The target was a thioredoxin from Marinifilaceae, and the binder was a nanobody (VHH) of 118 residues. The site lay across several strands of the target and their neighbouring loops, with a hydrophobic patch beside a polar edge.

Target sequence: MKRPAILLLLSLIIGNISAQNQTKEDSRIKMNILYGQITLDAFDMDICSPWYTPEHDSYLPDTTILKELREQNLTDISILLIIGSWCHDSHREVPRFIKILEEINFPFDQLNMNALDSGKSSPDFDAKANKVTNVPTAVIYRNSKEIGRIIESPKKTLEKDLLLIISKN

Starting nanobody: EVQLVESGGGLVQPGGSLTLSCAASGSTFSSYSFAWYRQAPGKKRELVAGIHTDGDTSYMDSVKGRFTISRDNAKNSVYLQMNSLRAEDTAVYYCAASPASPGVPQYWGQGTLVTVSS

Backbone model:
């Protein structure tokens, strides 16, 4: 009867609650990767710091654009950043994006990040339902409503694309 | 950090009604969007209804016109009014919270069981 289904569902609840900054071996590419919800601390881990730190430290965002971004009302902006720690585009764009957010004093409690495996899946984020097919993807929200995306790479620069999205909406 | 506790689940006959409640604590309630998800045995968890920080709502097709999500910022609570219940609505229902959209949950409750059978 329905009692066995209750026990299975409770087991699924426990199994679906994941800790942050987890890794796994990706069976398709035979590499250790980030998998699921992550925080900025993930970028200090050995699987990330070799690609993260040099790119973050060397990127020089356009200071005029940074000044304009600081003038925006960021209090109701939230950002979802979907990455692949195995992905060269993520290795380039993610450190740059985080540096821009640091430089504009973005409230980091309003940044959420999730890491996909090479098959584009995650234990706690449904990429397909959220129409995320490429990594990295930054989804920008105002008042919990999507106002724009930067998909894979910017059309101009990360800071210019971000400014256009925030200032237009 | 947000903590979510669901209540109001139970056994109900087809065509009946239930109201689910979700009490939120631990952070500023008004800064979050909320959603109700459900998971039936052997099925993937699915988004049922969502409510944005400004009160705008969305629903999965099969529940439109039957279910209503609402929020009460003064009581830090989210509700799902479920009417005209059907056997296929049987599931564990979860409240979820997100600073982004309802489809991007960050915090989950433990769930409340809804059983629709005669």

At the start, the binder's CDR2 met the polar edge: H52 and T53 hydrogen-bonded to the target's N143–S144 loop, while D54 and D56 formed salt bridges with target K145. CDR3 lay against target S78, L80, N112, F125, N130 and Y141, and part of the framework rested on the target's N-terminal segment. Numbering is sequential along each chain and follows no antibody scheme.

All structures and effects described here came from computation, and none was measured in an experiment.

## Variant 1: Q106L

The replacement Q106L, late in CDR3, was predicted to be harmless but no improvement. The glutamine had hydrogen-bonded to target N112, whereas leucine lay against target Q37 and N112 in a shifted pose. The new packing may have roughly offset the lost polar contact. The starting design was kept.

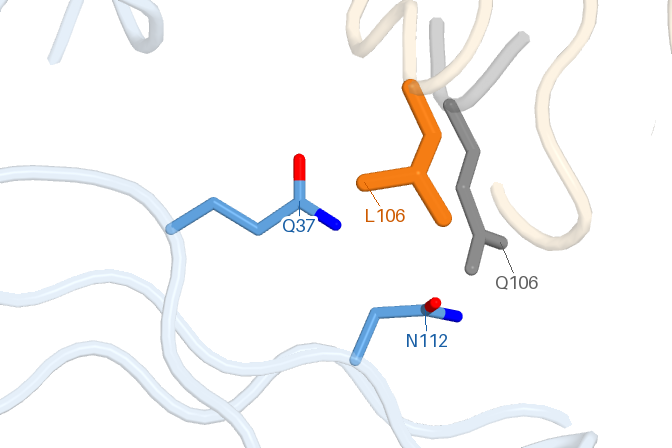
Q106L beside target Q37 and N112, with the old side chain in gray, the new one in orange and the target's residues in blue. Only one of the repeated predictions is pictured each time, with dashes for its possible hydrogen bonds; the discussion ignores those that don't recur across predictions.

## Variant 2: H52N

With H52N in CDR2, the nanobody was predicted to bind far more weakly. Histidine had hydrogen-bonded to the backbone and side chain of target S144 while resting against K145, and the variant could not be placed reliably on the target. Asparagine can also form hydrogen bonds, but it probably lacked the reach and flat surface of the ring. H52 stayed.

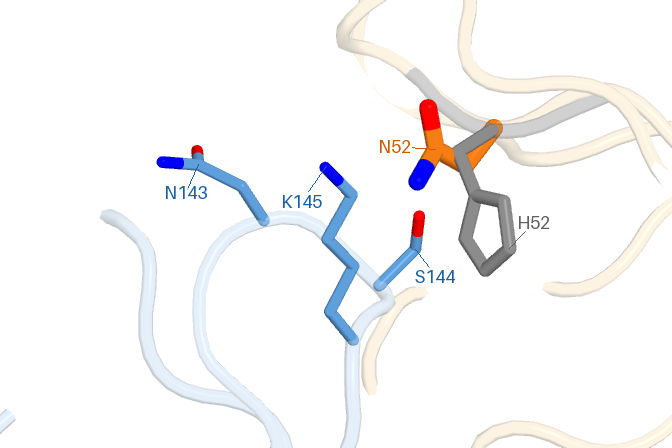
H52N laid onto the earlier design's pose, with target N143, S144 and K145.

## Variant 3: A100V

Predicted affinity was far higher with A100V in CDR3. Alanine had packed only against target Y141. Valine kept that contact and, with a shift in pose, also reached S78 and I79 on a target strand. Its extra methyl groups probably filled space that alanine had left open. This variant became the best design so far.

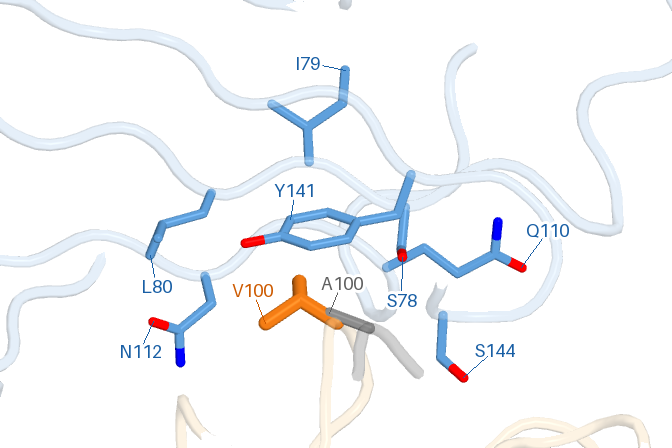
A100V among target S78, I79, L80, Y141 and nearby residues.

## Variant 4: S33Q

S33Q, in CDR1 of the design now carrying V100, was predicted to be very harmful. Serine had only grazed target S144, yet with glutamine no dependable binding pose emerged. A residue that makes little contact can still sit where there is little room, and the longer side chain may have crowded the target loop held by CDR2. Serine was retained.

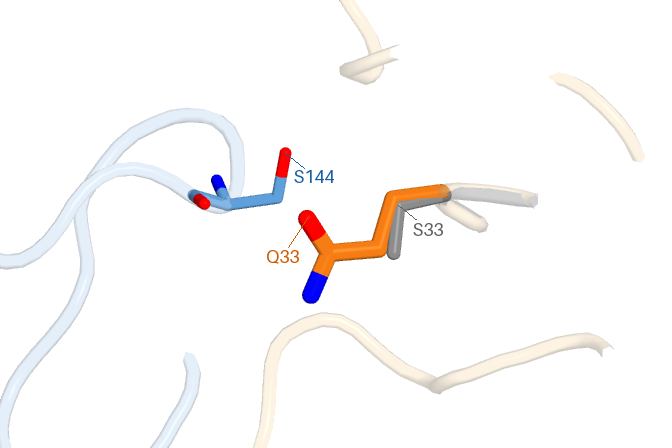
S33Q near target S144, with the variant laid onto the earlier design's pose.

## Variant 5: D54G

The CDR2 variant D54G was predicted to bind much more weakly than the best design so far. Glycine removed the carboxylate that had paired with target K145, and the placement of the nanobody became uncertain. The binder's nearby D56 apparently could not compensate, although added loop flexibility may also have contributed. The replacement was dropped.

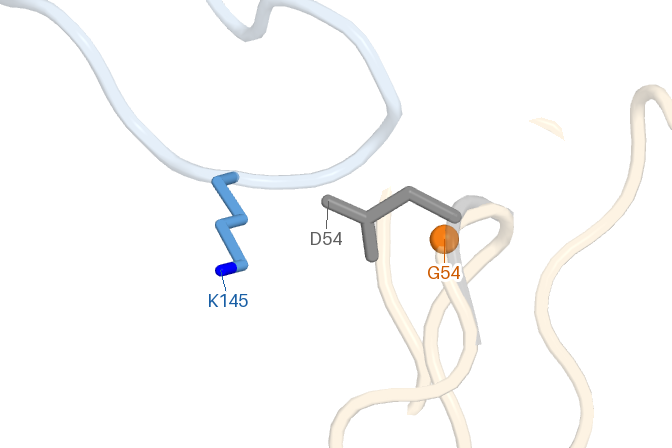
D54G beside target K145.

## Variant 6: S101D

With S101D in CDR3, predicted affinity was far lower. Serine had sat against target Y141, and the aspartate variant had no well-defined position on the target. A likely explanation was the cost of stripping water from a negative charge next to an aromatic, largely nonpolar surface. S101 remained.

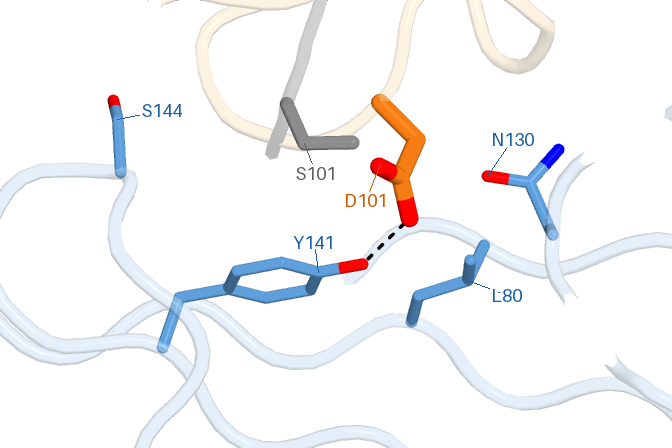
S101D with target L80, N130, Y141 and S144.

## Variant 7: G103Y

G103Y, further along CDR3, left predicted affinity about the same. The glycine backbone had hydrogen-bonded to target N130, while tyrosine made only glancing contact with that residue. The position evidently had room for a large side chain, but the ring found no substantial packing. The best design so far was unchanged.

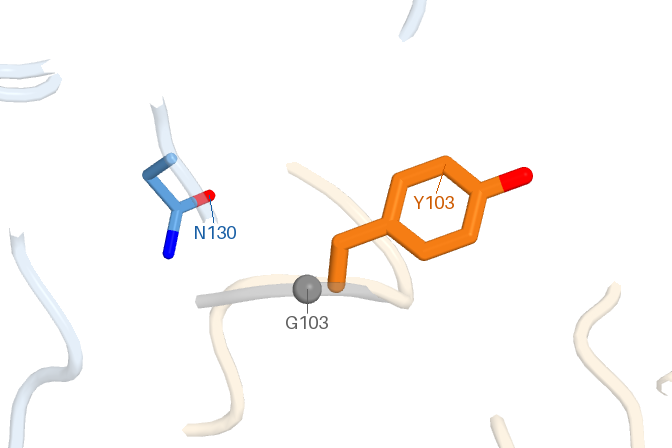
G103Y next to target N130.

## Variant 8: T53H

The CDR2 replacement T53H was predicted to be strongly harmful. Threonine had hydrogen-bonded to the backbone of target N143, and its own backbone had bonded to target S144. With histidine, the complex could not be modelled with confidence. Backbone bonds require the two chains to approach closely, which a bulky ring in place of a small hydroxyl side chain may have prevented. T53 was kept.

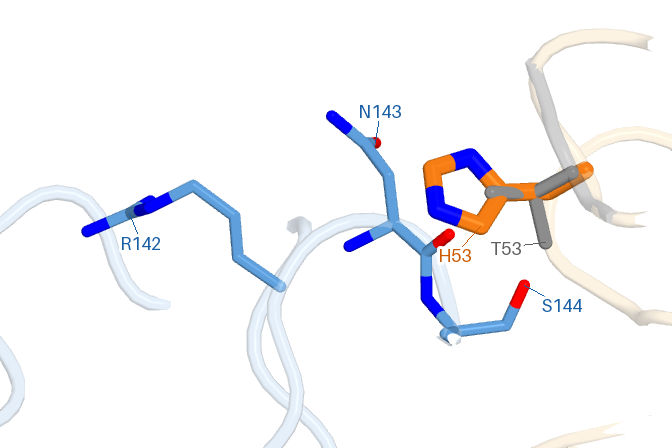
T53H laid onto the earlier design's pose, beside target R142, N143 and S144.

## Variant 9: P102E

A nanobody carrying P102E in CDR3 was predicted to bind more weakly. Proline had lightly brushed target S144, whereas glutamate lay against target N112 in a different binding pose. Because proline restricts the backbone, its value may have lain in shaping CDR3 more than in touching the target. The replacement was not carried forward.

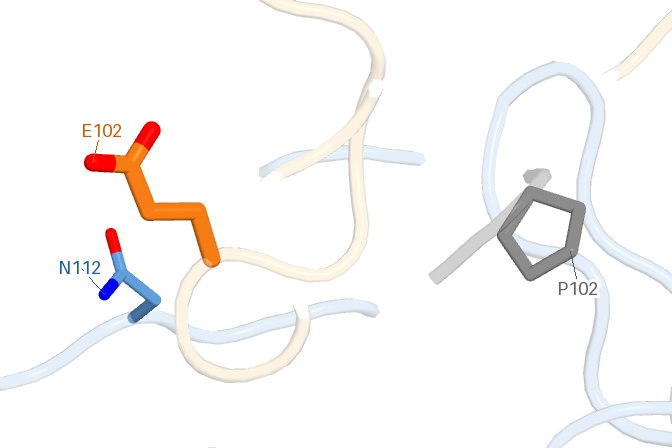
P102E near target N112, with the old binder laid onto the new pose.

## Variant 10: P99Y

Predicted affinity was lower with P99Y, near the start of CDR3. The backbone hydrogen bond from this position to target S78 survived, but other contacts changed. Binder V100 lost its packing against S78, and binder Q106 exchanged its hydrogen bond to target N112 for simple packing. The large ring seemed to displace its neighbours without adding a contact of its own, and the variant was set aside.

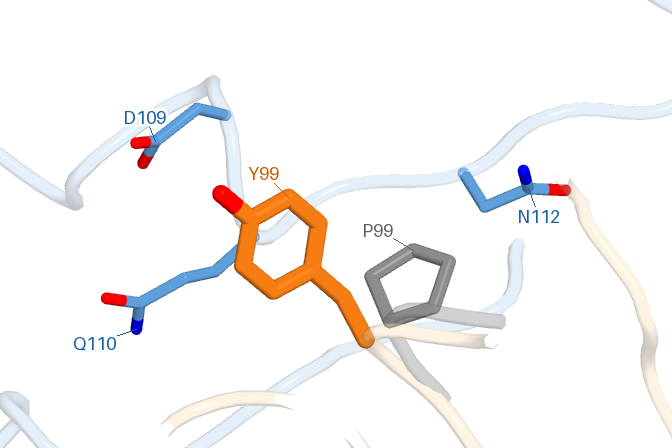
P99Y with target D109, Q110 and N112.

## Variant 11: D54E

D54E in CDR2 was predicted to be very harmful. Glutamate preserved the charge with which aspartate had bridged to target K145, yet no trustworthy pose was found. Together with D54G, this suggested that the position needed a carboxylate at a particular distance from the backbone, or the loop shape that aspartate supports. D54 stayed in place.

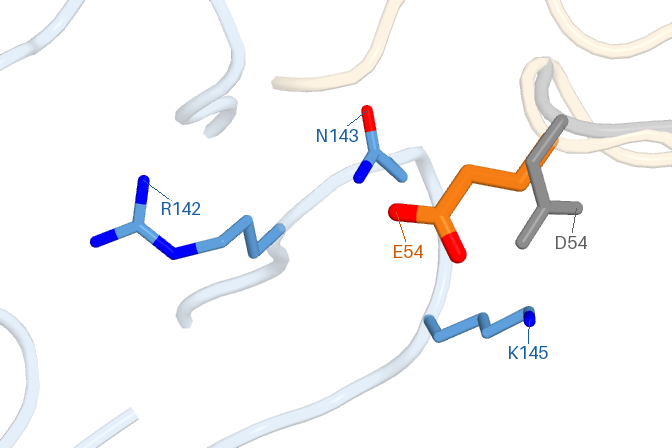
D54E laid onto the earlier design's pose, with target R142, N143 and K145.

## Variant 12: H52D

The H52D variant was predicted to bind far more weakly. It gave up the CDR2 histidine that had bonded to target S144 and leaned on K145, and its binding arrangement was left unresolved. An acid near a lysine might seem attractive, but binder D54 and D56 already served that role. As with asparagine, a shorter side chain probably could not reproduce the ring's contacts, and histidine was retained.

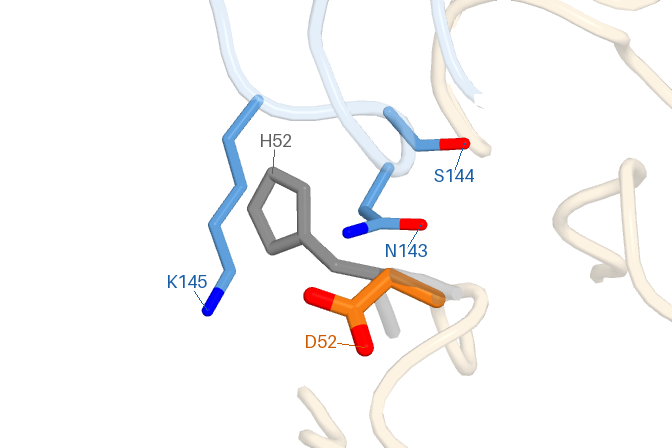
H52D beside target N143, S144 and K145.

## Variant 13: G103L

G103L in CDR3 was predicted to be helpful. Leucine made the same backbone hydrogen bond to target N130 as glycine had, so the contacts did not explain the gain. One possibility was that it reduced the loop's flexibility while preserving a bond that tyrosine had lost. The design with V100 and L103 became the best design so far.

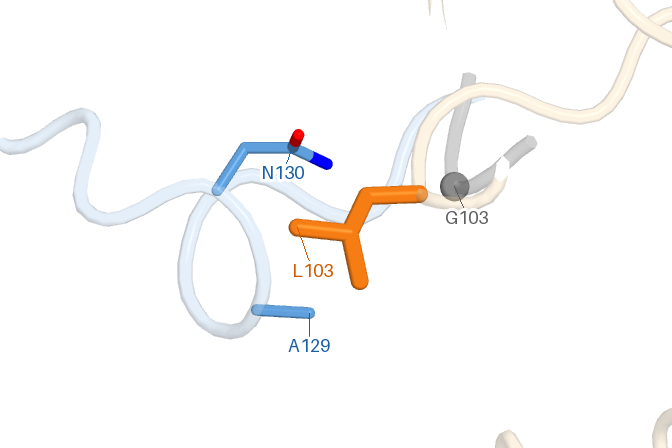
G103L next to target A129 and N130.

## Variant 14: V100E

With V100E in CDR3, predicted affinity was much lower. In the best design so far, valine was nestled against target N112 and Y141, and the glutamate variant found no convincing fit. A longer, charged side chain was probably ill suited to a spot where the step from alanine to valine had favored compact nonpolar bulk. V100 was kept.

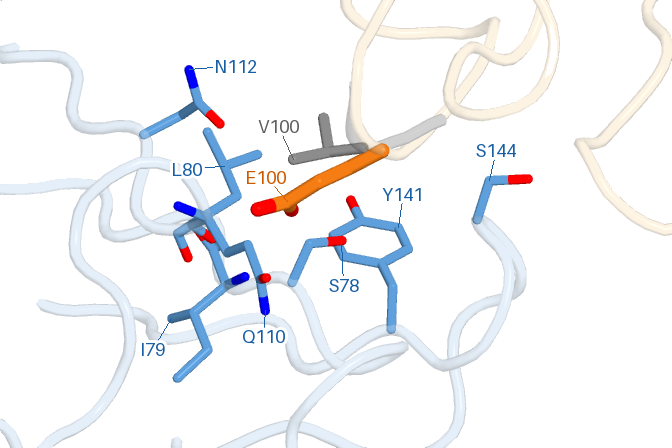
V100E laid onto the earlier design's pose, among target S78, I79, L80, N112, Y141 and their neighbours.

## Variant 15: S31R/P99I

The double variant S31R/P99I, altering CDR1 and CDR3, was predicted to bind far more tightly. Binder S31 had made no consistent contact, whereas arginine reached target D109 and formed a salt bridge. Binder P99 had by then been only skimming target S78 and N112, while isoleucine made the backbone hydrogen bond to S78 and packed against target Q110. Nearby, binder V100 exchanged target N112 for the hydrophobic I79 and L80, and binder Q106 gained packing on N112.

Both the new charge pair and the reseating of CDR3 were plausible causes, but neither replacement was tested alone. The two were carried forward together in the best design so far.

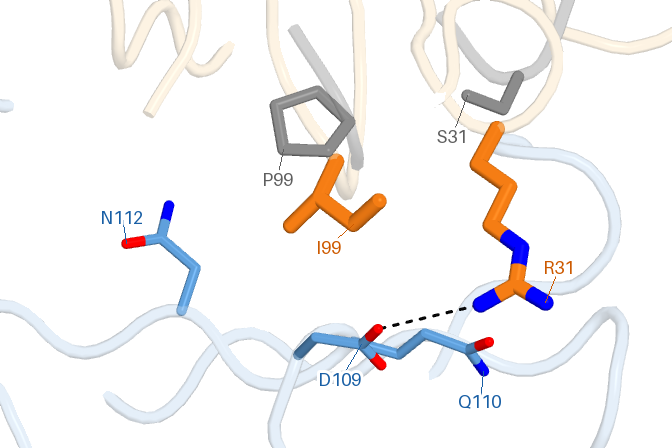
S31R/P99I with target D109, Q110 and N112.

## Variant 16: I99V/S101V

Together, the CDR3 replacements I99V/S101V were predicted to be severely harmful. Binder I99 had engaged target S78 and Q110, and binder S101 had rested on target Y141. With valine at both positions, the pose was no longer reliable. Shortening residue 99 may have cost packing, or a branched residue 101 may have crowded Y141, but the effects could not be separated. Neither replacement was kept.

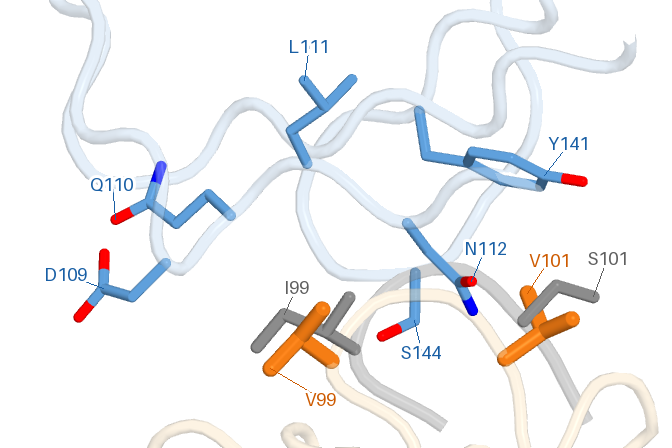
I99V/S101V among target D109, Q110, L111, N112, Y141 and S144.

## Variant 17: S101G

S101G in CDR3 was predicted to be harmless, with no clear gain. Glycine made only faint contact with target Y141 and S144 in place of serine's packing on Y141, while binder H52 gained packing against S144. The serine side chain therefore seemed dispensable, which suggested that S101D had suffered from added charge or bulk more than from a missing hydroxyl. The best design so far kept its serine.

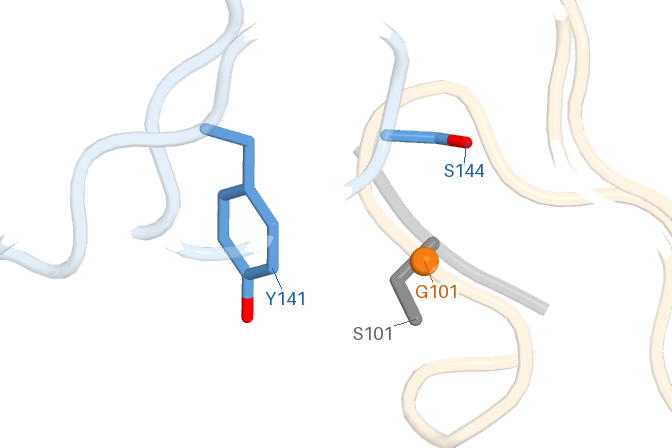
S101G beside target Y141 and S144.

## The final design and what the target favored

The best design overall carried S31R/P99I/A100V/G103L. It was predicted to bind far more tightly than the starting nanobody, and its interface was modelled with confidence.

Final nanobody: EVQLVESGGGLVQPGGSLTLSCAASGSTFSRYSFAWYRQAPGKKRELVAGIHTDGDTSYMDSVKGRFTISRDNAKNSVYLQMNSLRAEDTAVYYCAASIVSPLVPQYWGQGTLVTVSS

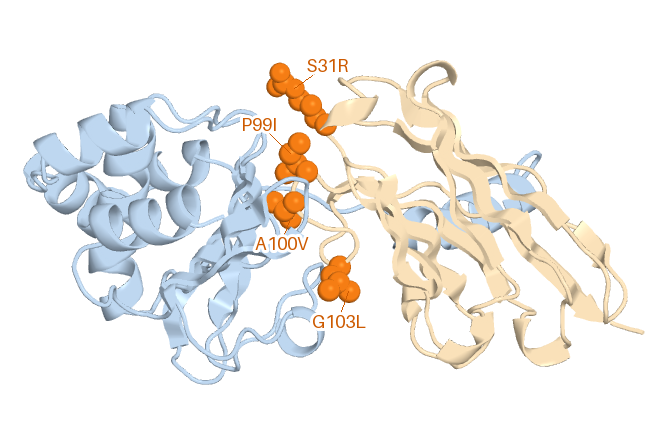
The whole final complex, with the target in pale blue, the binder in pale orange and the side chains that differ from the start as orange spheres.

At the target's N143–K145 edge, the predictions favored a precise polar fit from CDR2: H52 and T53 for hydrogen bonds, and D54 and D56 for salt bridges to the lysine. Every replacement tried at binder positions 52, 53 and 54 was predicted to be very harmful, even the conservative D54E. D56 was not varied.

Across the target's strands, the predictions favored aliphatic side chains in CDR3. The clearest case was valine at binder position 100, against target S78, I79, L80 and Y141. Leucine was preferred at binder position 103, and binder V104, which was not varied, covered target L80 and F125. Isoleucine at 99 and arginine at 31 extended the binder's reach to target Q110 and D109, though they were supported only as a pair.

The predictions argued against acids at binder positions 100 to 102, tyrosine at 99 and glutamine at 33. They favored keeping proline at 102, serine at 33 and a small, uncharged serine or glycine at 101, alongside an intact CDR2 and close nonpolar packing from CDR3.